Mutations in a nanobody designed against a putative Streptomyces acyl carrier protein

Target, the putative acyl carrier protein: MSTFTLDDLRTMLREGAGVDDSVDLDVPILDTPFSSLGYDSLAMLEIAARIEQQLGVHVPDELVERLTTPRAVLEYVGRHLAEVA

Starting nanobody: QVQLQESGGGLVQAGGSLRLSCAASGSTVSSYVMDWDRQAPGKQRELVATIYTTGITFYADSVKGRFTISRDNAKNTVYLQMNSLKPEDTAVYYCNAARVGERGPSADYWGQGTQVTVSS

Modelled complex:
């Protein structure tokens, strides 16, 4: 059984969609909307694709816009990752 | 700190319906990932349905299309509407409230369970 942490998500954000120079992902961001971190809907679709590719957790496109904070992503991925494993 | 009380279980004929309630006190249900789990005698507890803090819902394949999880924030209560019940749905149903932090689950509360028995 694997665990998906905020640090894992930080890594995906940096490696996938990248990080704006004005944004610091290492501060408390668990409840900060992704839009406030500089990620638009296209960036979040890319992150969802990486989650599926790397973790095997399917994230339907219509759900992506509702996973607006890192906490929401961790909740969804964590629940479904336990079921896949 | 969070207390959960299930109700609404009972005996029902196959094909029938029940609505389970999970009343919460000590905190607001919308701040937690709320699950219904079930456990039949001699079996492992299994997830039935989830409602996430965002309102997104998810269902086990065995109940998809028959069960609906919902949340009433005014009553601080989560429901499980169970339709088209089958004998294999017979189990004790548990309500769970969970919070996810940076490193995984950071809070986890369970109710005492309510028995659902579906006769053939």
């Amino acid at each position: 059984m694997s665990t998906f942490t905020l640090d894992d998500l930080r890594t995906m954000l940096r490696e996938g969609a990248g990080v704006d120079d004005s944004v610091d992902l290492d501060v408390p961001i668990l409840d900060t909307p992704f839009s406030s971190l500089g990620y638009d809907s296209l960036a979040m679709l890319e992150i969802a694709a990486r989650i599926e590719q790397q973790l095997g957790v399917h994230v339907p496109d219509e759900l992506v816009e509702r996973l607006t904070t890192p906490r929401a992503v961790l909740e969804y991925v964590g629940r479904h990752l336990a079921e896949v494993a | 700190q969070v207390q959960l009380q299930e109700s609404g279980g009972g005996l029902v004929q196959a094909g029938g319906s029940l609505r389970l309630s999970c009343a919460a006190s000590g905190s607001t249900v919308s701040s937690y990932v709320m699950d219904w789990d079930r456990q039949a005698p001699g079996k492992q507890r299994e997830l039935v349905a989830t409602i996430y803090t965002t309102g997104i819902t998810f269902y086990a394949d065995s109940v998809k299309g028959r069960f609906t999880i919902s949340r009433d924030n005014a009553k601080n209560t989560v429901y499980l509407q169970m339709n088209s019940l089958k004998p294999e749905d017979t189990a004790v149903y548990y309500c769970n409230a969970a919070r996810v932090g940076e490193r995984g689950p950071s809070a986890d509360y369970w109710g005492q369970g309510t028995q659902v028995t579906v006769s053939s």

The site centered on the target's helical stretch from Arg71 to His80, flanked by Leu63, Arg66 and Leu67 and by Leu6 near the N terminus. All structures and outcomes were computed, not measured, with each effect judged from a model's rating of the predicted interface. Numbering is sequential along each chain rather than by an antibody scheme. Every mutation was made in the nanobody, on the best design up to that point, called the working design.

Step 1. Tyr52Leu replaced a CDR2 tyrosine that lay against target Glu75, Tyr76 and Arg79 and hydrogen-bonded to His80. The modelled interaction got stronger, and the mutation was kept. Leu52 packed on target Ala72 and Glu75, and the pose shifted so that binder Asp35 and Asp37 engaged target Arg79. The smaller side chain probably allowed this reseating, which outweighed the lost hydrogen bond.

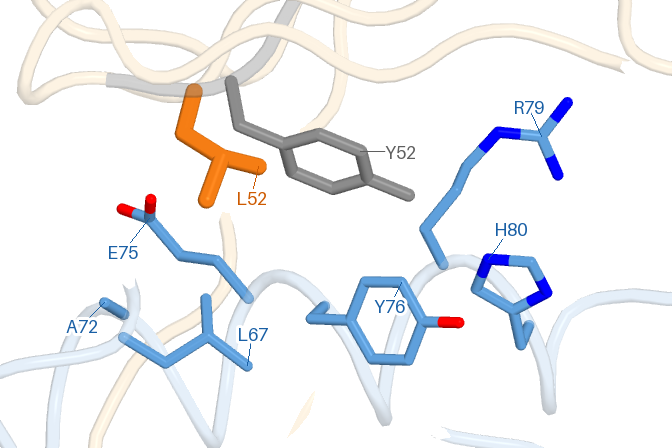
Tyr52Leu, with the old side chain gray, the new one orange and target residues, including Ala72, Glu75 and Arg79, blue. Dashes in these pictures mark polar contacts in a single prediction; the text follows the consensus of the predictions, so the two can differ.

Step 2. Ala98Leu enlarged a CDR3 residue that had no stable contact with the target. It came out ahead in the prediction and was carried forward. Leu98 reached target Arg79, while binder Pro105 gained packing on target Gly78 and binder Phe58 on target Leu63. Leucine likely filled a gap beside the arginine, whose hydrocarbon stem suits a nonpolar neighbor.

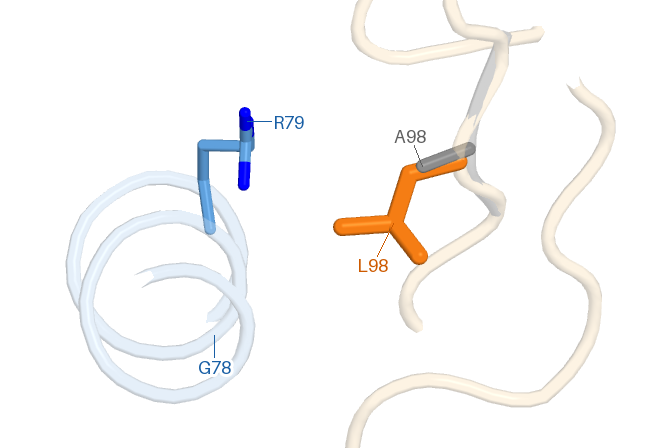
Ala98Leu beside target Gly78 and Arg79.

Step 3. Asp108Gln removed a negative charge from a CDR3 position with no consistent target contact. The variant scored above the working design and replaced it. Gln108 only grazed target Ala82 and Ala85, too little to explain the gain, although losing an acid near target Glu83 may have helped.

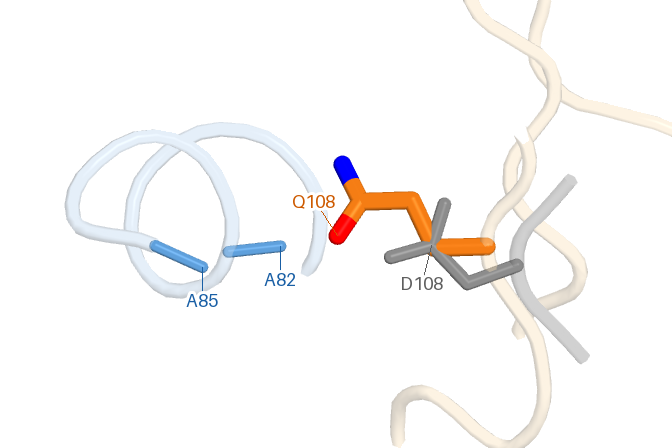
Asp108Gln with target Ala82 and Ala85.

Step 4. Ile56Thr altered a CDR2 residue resting on target Arg66. The prediction was essentially unchanged, so isoleucine stayed. Thr56 kept the packing and added a hydrogen bond to the backbone of that arginine, perhaps only offsetting its smaller nonpolar surface.

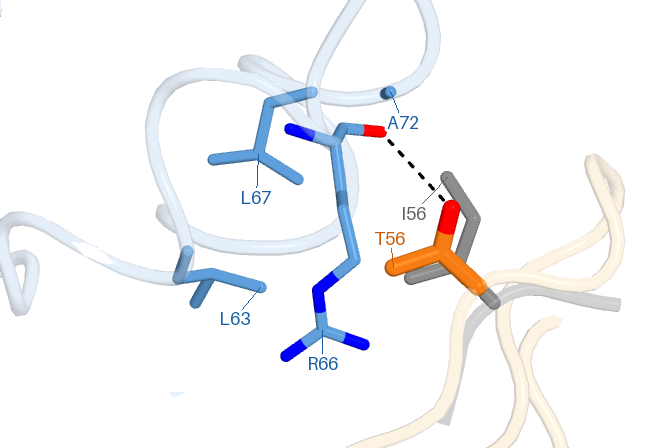
Ile56Thr near target Leu63, Arg66 and Leu67.

Step 5. Asp35Glu + Thr57Asp + Val100His changed three contacts: the salt bridge from Asp35 to target Arg79, the backbone hydrogen bond from Thr57 to target Arg66, and the packing of Val100 on target Leu74 and Glu75. The combination came out behind in the prediction and was dropped. In a shifted pose, Glu35 hardly reached the arginine, Asp57 lost contact, and His100 traded target Leu74 for a backbone bond to Arg71. Binder Asp37 and Leu98 also let go of target Arg79, a plausible cost that could not be assigned to one mutation.

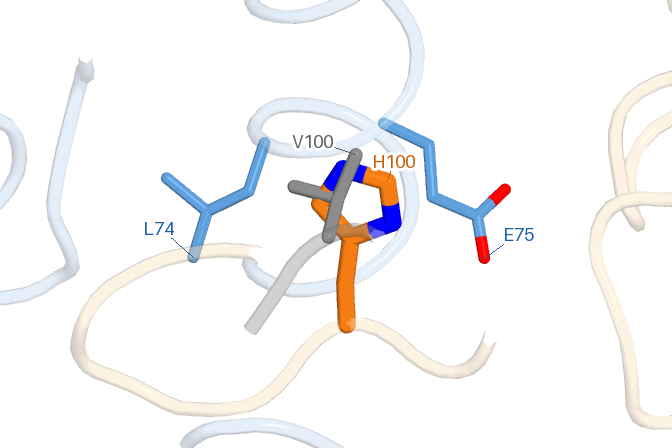
Val100His with target Leu74 and Glu75.

Step 6. Arg103Lys exchanged a CDR3 residue that brushed target Thr3 and Thr5. The variant scored level with the working design and was not adopted. Lysine kept both the charge and the faint contacts, so little had changed at the interface.

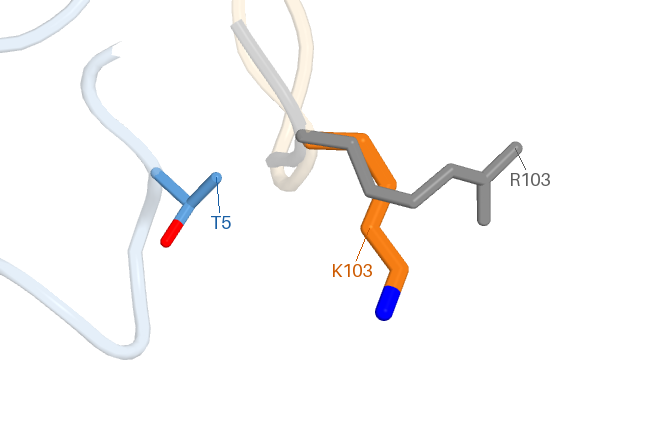
Arg103Lys next to target Thr5.

Step 7. Ile56Trp + Thr57Glu replaced two CDR2 neighbors that held target Arg66, by packing and by a backbone hydrogen bond respectively. The modelled interaction got weaker, and both were discarded. Trp56 extended to target Leu63, but Glu57 lost the hydrogen bond. Either the bulky ring or an acid near target Glu62 might have unsettled the loop.

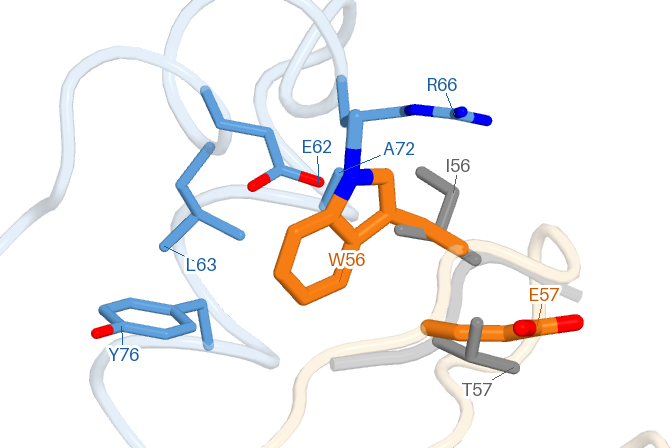
Ile56Trp + Thr57Glu with target Glu62, Leu63 and Arg66.

Step 8. Arg103Ser shortened and neutralized the side chain that skimmed target Thr3 and Thr5. The prediction hardly moved, and arginine remained. Ser103 lightly touched the same residues and target Phe4, suggesting that neither length nor charge mattered much here.

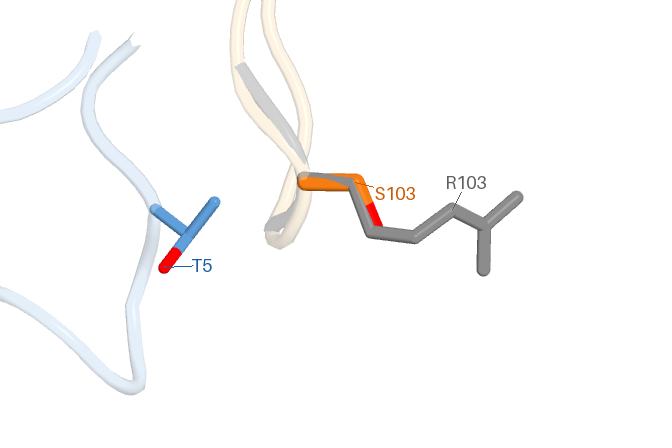
Arg103Ser next to target Thr5.

Step 9. Asp35Tyr + Gly104Met replaced the aspartate paired with target Arg79 and a CDR3 glycine in marginal contact with target Phe4 and Thr5. This variant scored far below the working design and was set aside. Tyr35 still packed on the arginine and bonded to the backbone of target Glu75, but could form no salt bridge, and Met104 made no lasting contact. The pose shifted, pulling binder Leu98 off target Arg79 and binder Glu102 off target Leu6. Either disruption could have caused the decline.

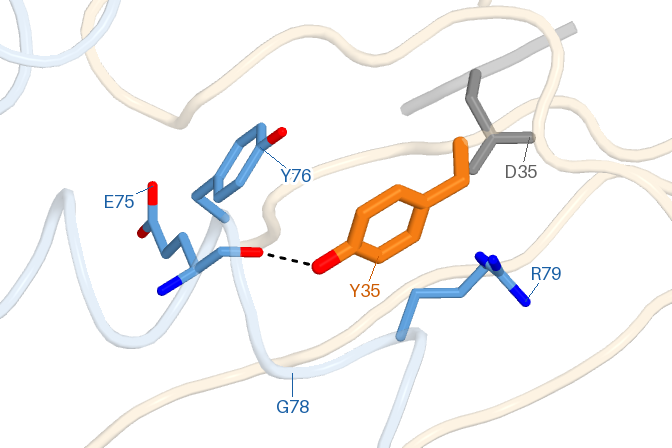
Asp35Tyr with target Glu75, Tyr76, Gly78 and Arg79.

Step 10. Leu52Phe put a ring in place of the leucine seated on target Ala72 and Glu75. It came out behind in the prediction, so leucine was retained. Phe52 left target Ala72 and lay on Glu75 and Tyr76, much as the original tyrosine had. A compact, branched side chain apparently fitted this part of the helix better than a flat ring.

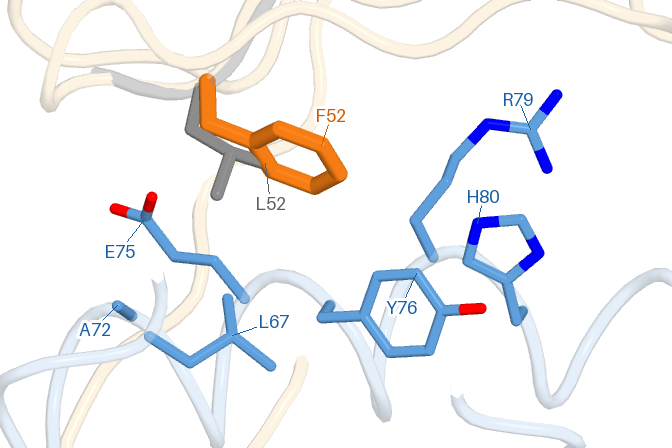
Leu52Phe among target Ala72, Glu75 and Tyr76.

Step 11. Ile56Val + Gly101Thr + Arg103Tyr changed the residue packed on target Arg66 and two CDR3 residues that grazed target Leu74 and the Thr3/Thr5 pair, respectively. The modelled interaction got stronger, and all three entered the working design. Each new residue kept its predecessor's contacts, while binder Glu102 lost packing on target Leu30. The contacts thus offered no explanation, and no mutation could be credited alone.

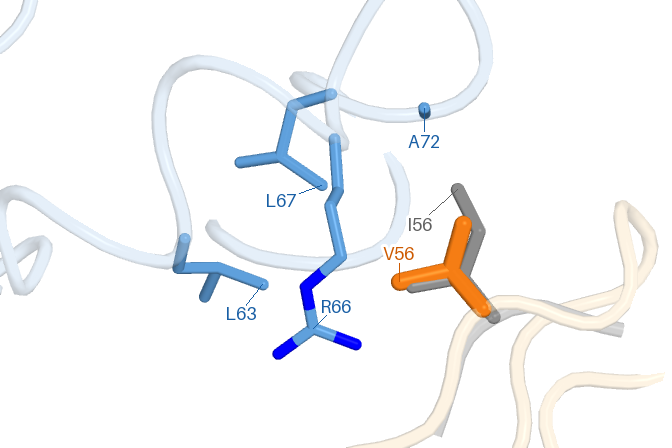
Ile56Val near target Leu63, Arg66 and Leu67.

Step 12. Leu52Phe + Thr101Gly + Gln108Asp combined a ring at the position covering target Ala72 and Glu75 with reversions of two residues that lightly touched target Leu74 and Ala82. The variant fell far behind in the prediction and was not kept. Phe52 again moved from target Ala72 toward Tyr76, Gly101 still brushed target Leu74, and Asp108 lost contact. Phe52 and Asp108 had each been the poorer choice in single comparisons, so their costs may have added up.

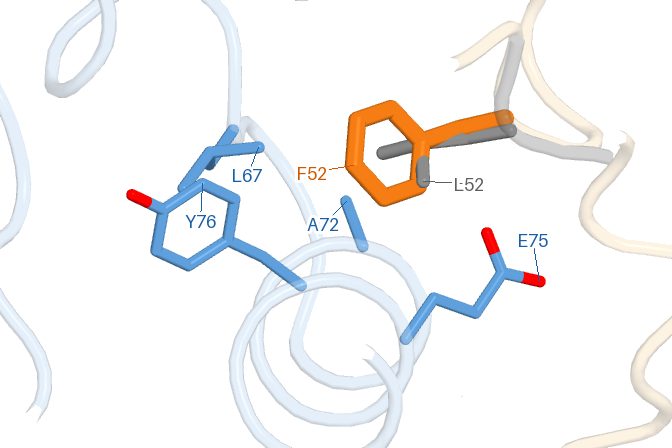
Leu52Phe with target Leu67, Ala72, Glu75 and Tyr76.

Step 13. Leu52His + Gly104Leu + Gln108Lys altered the leucine on target Ala72 and Glu75, the glycine skirting target Thr3 to Thr5, and the glutamine near target Ala82. It scored far below the working design and was abandoned. The model could not place the nanobody reliably, so no new contacts could be read. A polar ring at 52 or a side chain at 104 might have been responsible, but the effects were inseparable.

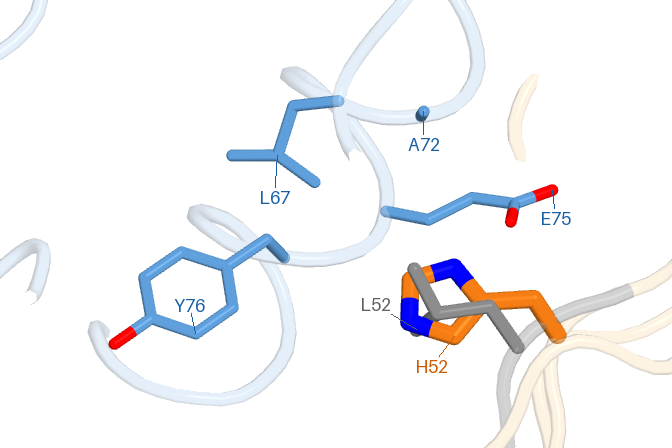
Leu52His with target Ala72, Glu75 and Tyr76.

Step 14. Thr28Phe + Thr54Asp changed a CDR1 residue lacking stable target contact and a CDR2 residue just touching target Glu75. The pair came out ahead in the prediction and was adopted. Phe28 stayed off the interface, and Asp54 only grazed target Ala72. These contacts did not account for the gain or reveal which mutation supplied it.

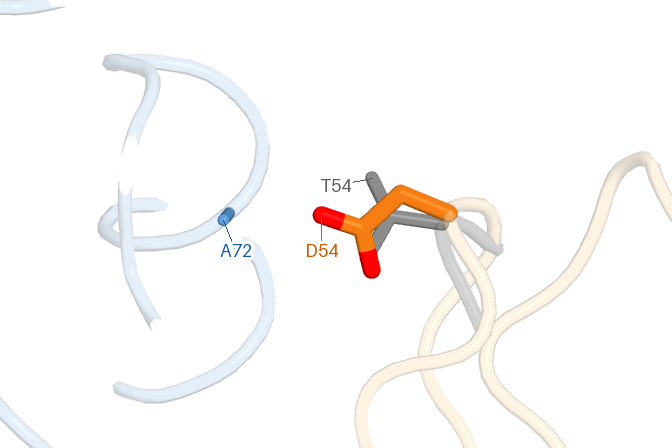
Thr54Asp near target Ala72.

Step 15. Val33Gly + Val100Ala + Glu102Lys trimmed two valines packed on target Glu75, the second also on Leu74, and reversed the charge of the residue lying on target Leu6 and Leu30. The modelled interaction got much weaker, and the set was rejected. Gly33 and Ala100 made backbone bonds to target Arg79 and Arg71 respectively, and Lys102 held target Leu6 but not Leu30. The salt bridge from binder Asp37 and packing by binder Thr53 and Pro105 disappeared. Thinner cover of the helix was a possible cause, though the charge reversal may have contributed.

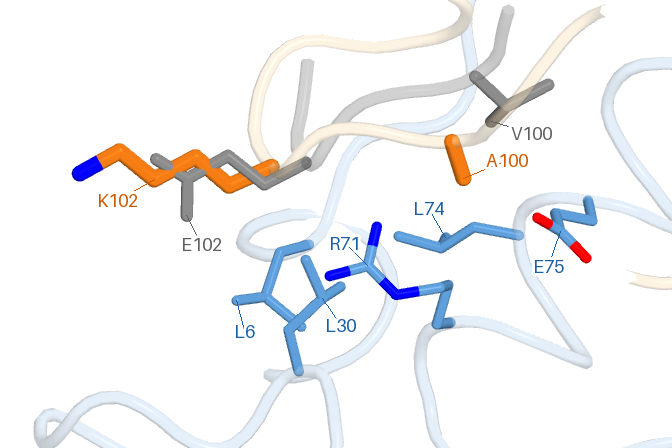
Glu102Lys + Val100Ala with target Leu6, Leu30, Leu74 and Glu75.

Step 16. Gly104Leu, alone this time, added a side chain where glycine passed lightly over target Thr3, Phe4 and Thr5. The variant scored far below the working design, which kept its glycine. Leu104 found no stable partner, binder Pro105 left target Gly78, and binder Glu102 lost its backbone bond to target Leu6 while gaining a salt bridge to Arg10. Glycine probably permitted a loop shape that larger residues could not, consistent with steps 9 and 13.

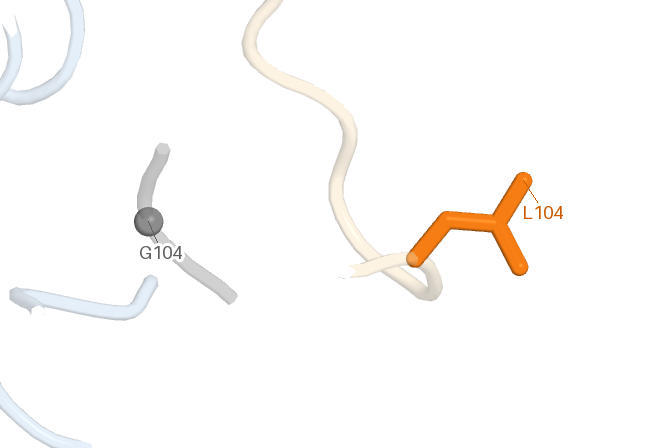
Gly104Leu, with the old binder laid onto the new pose and no target residue close enough to be drawn.

Step 17. Val100Lys put a long, charged side chain where valine rested on target Leu74 and Glu75. It came out far behind in the prediction, and valine stayed. Lys100 kept that packing, reached target Gly78 and hydrogen-bonded to the backbone of Phe4, but binder Pro105 lost its place on target Gly78. Despite the nearby target glutamate, no salt bridge formed, and lysine seemingly crowded a spot suited to valine.

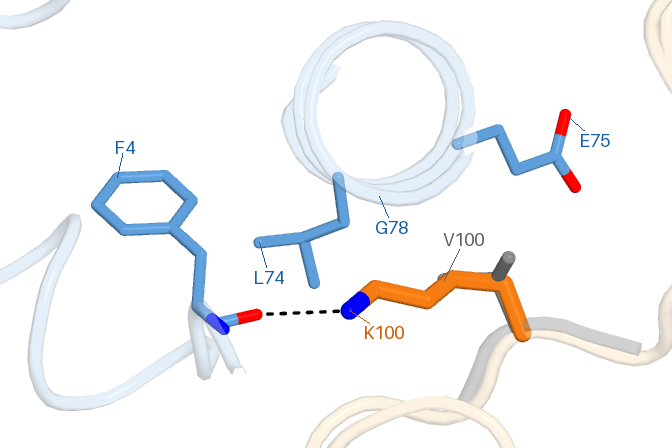
Val100Lys among target Phe4, Leu74, Glu75 and Gly78.

The best design overall came from step 14 and carried Thr28Phe + Tyr52Leu + Thr54Asp + Ile56Val + Ala98Leu + Gly101Thr + Arg103Tyr + Asp108Gln. It scored far above the starting nanobody, with a confidently predicted interface.

Final nanobody: QVQLQESGGGLVQAGGSLRLSCAASGSFVSSYVMDWDRQAPGKQRELVATILTDGVTFYADSVKGRFTISRDNAKNTVYLQMNSLKPEDTAVYYCNALRVTEYGPSAQYWGQGTQVTVSS

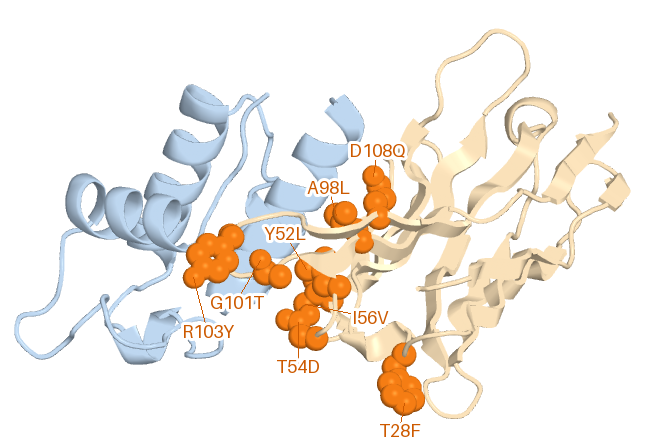
The final complex, with the target pale blue, the binder pale orange and side chains that differ from the start as orange spheres.

The predictions favored a binder that surrounds target Arg79, with Asp35 and Asp37 pairing with its charge and Leu98 packing against it. Along target Ala72, Leu74 and Glu75, they favored compact nonpolar side chains at binder positions 33, 52 and 100, with binder Thr53 hydrogen-bonding to the glutamate. At one edge, a small branched residue at 56 and the backbone of Thr57 held target Arg66, while binder Phe58 covered target Leu63, Tyr76 and His80 and binder Lys64 paired with target Glu62. At the other, binder Gly104 appeared to support the backbone bond from Glu102 to target Leu6 and the seating of Pro105 on target Gly78. Glutamine was preferred to aspartate at binder position 108, whereas 103 was tolerant.

The predictions argued against an aromatic ring at binder position 52, lysine at 100 and a bulky residue at 104. Replacing Asp35 or placing an acid at 57 also fared poorly, though only in combinations. New contacts generally did not pay when they came at the expense of the hold on target Arg79 or the fit of CDR3.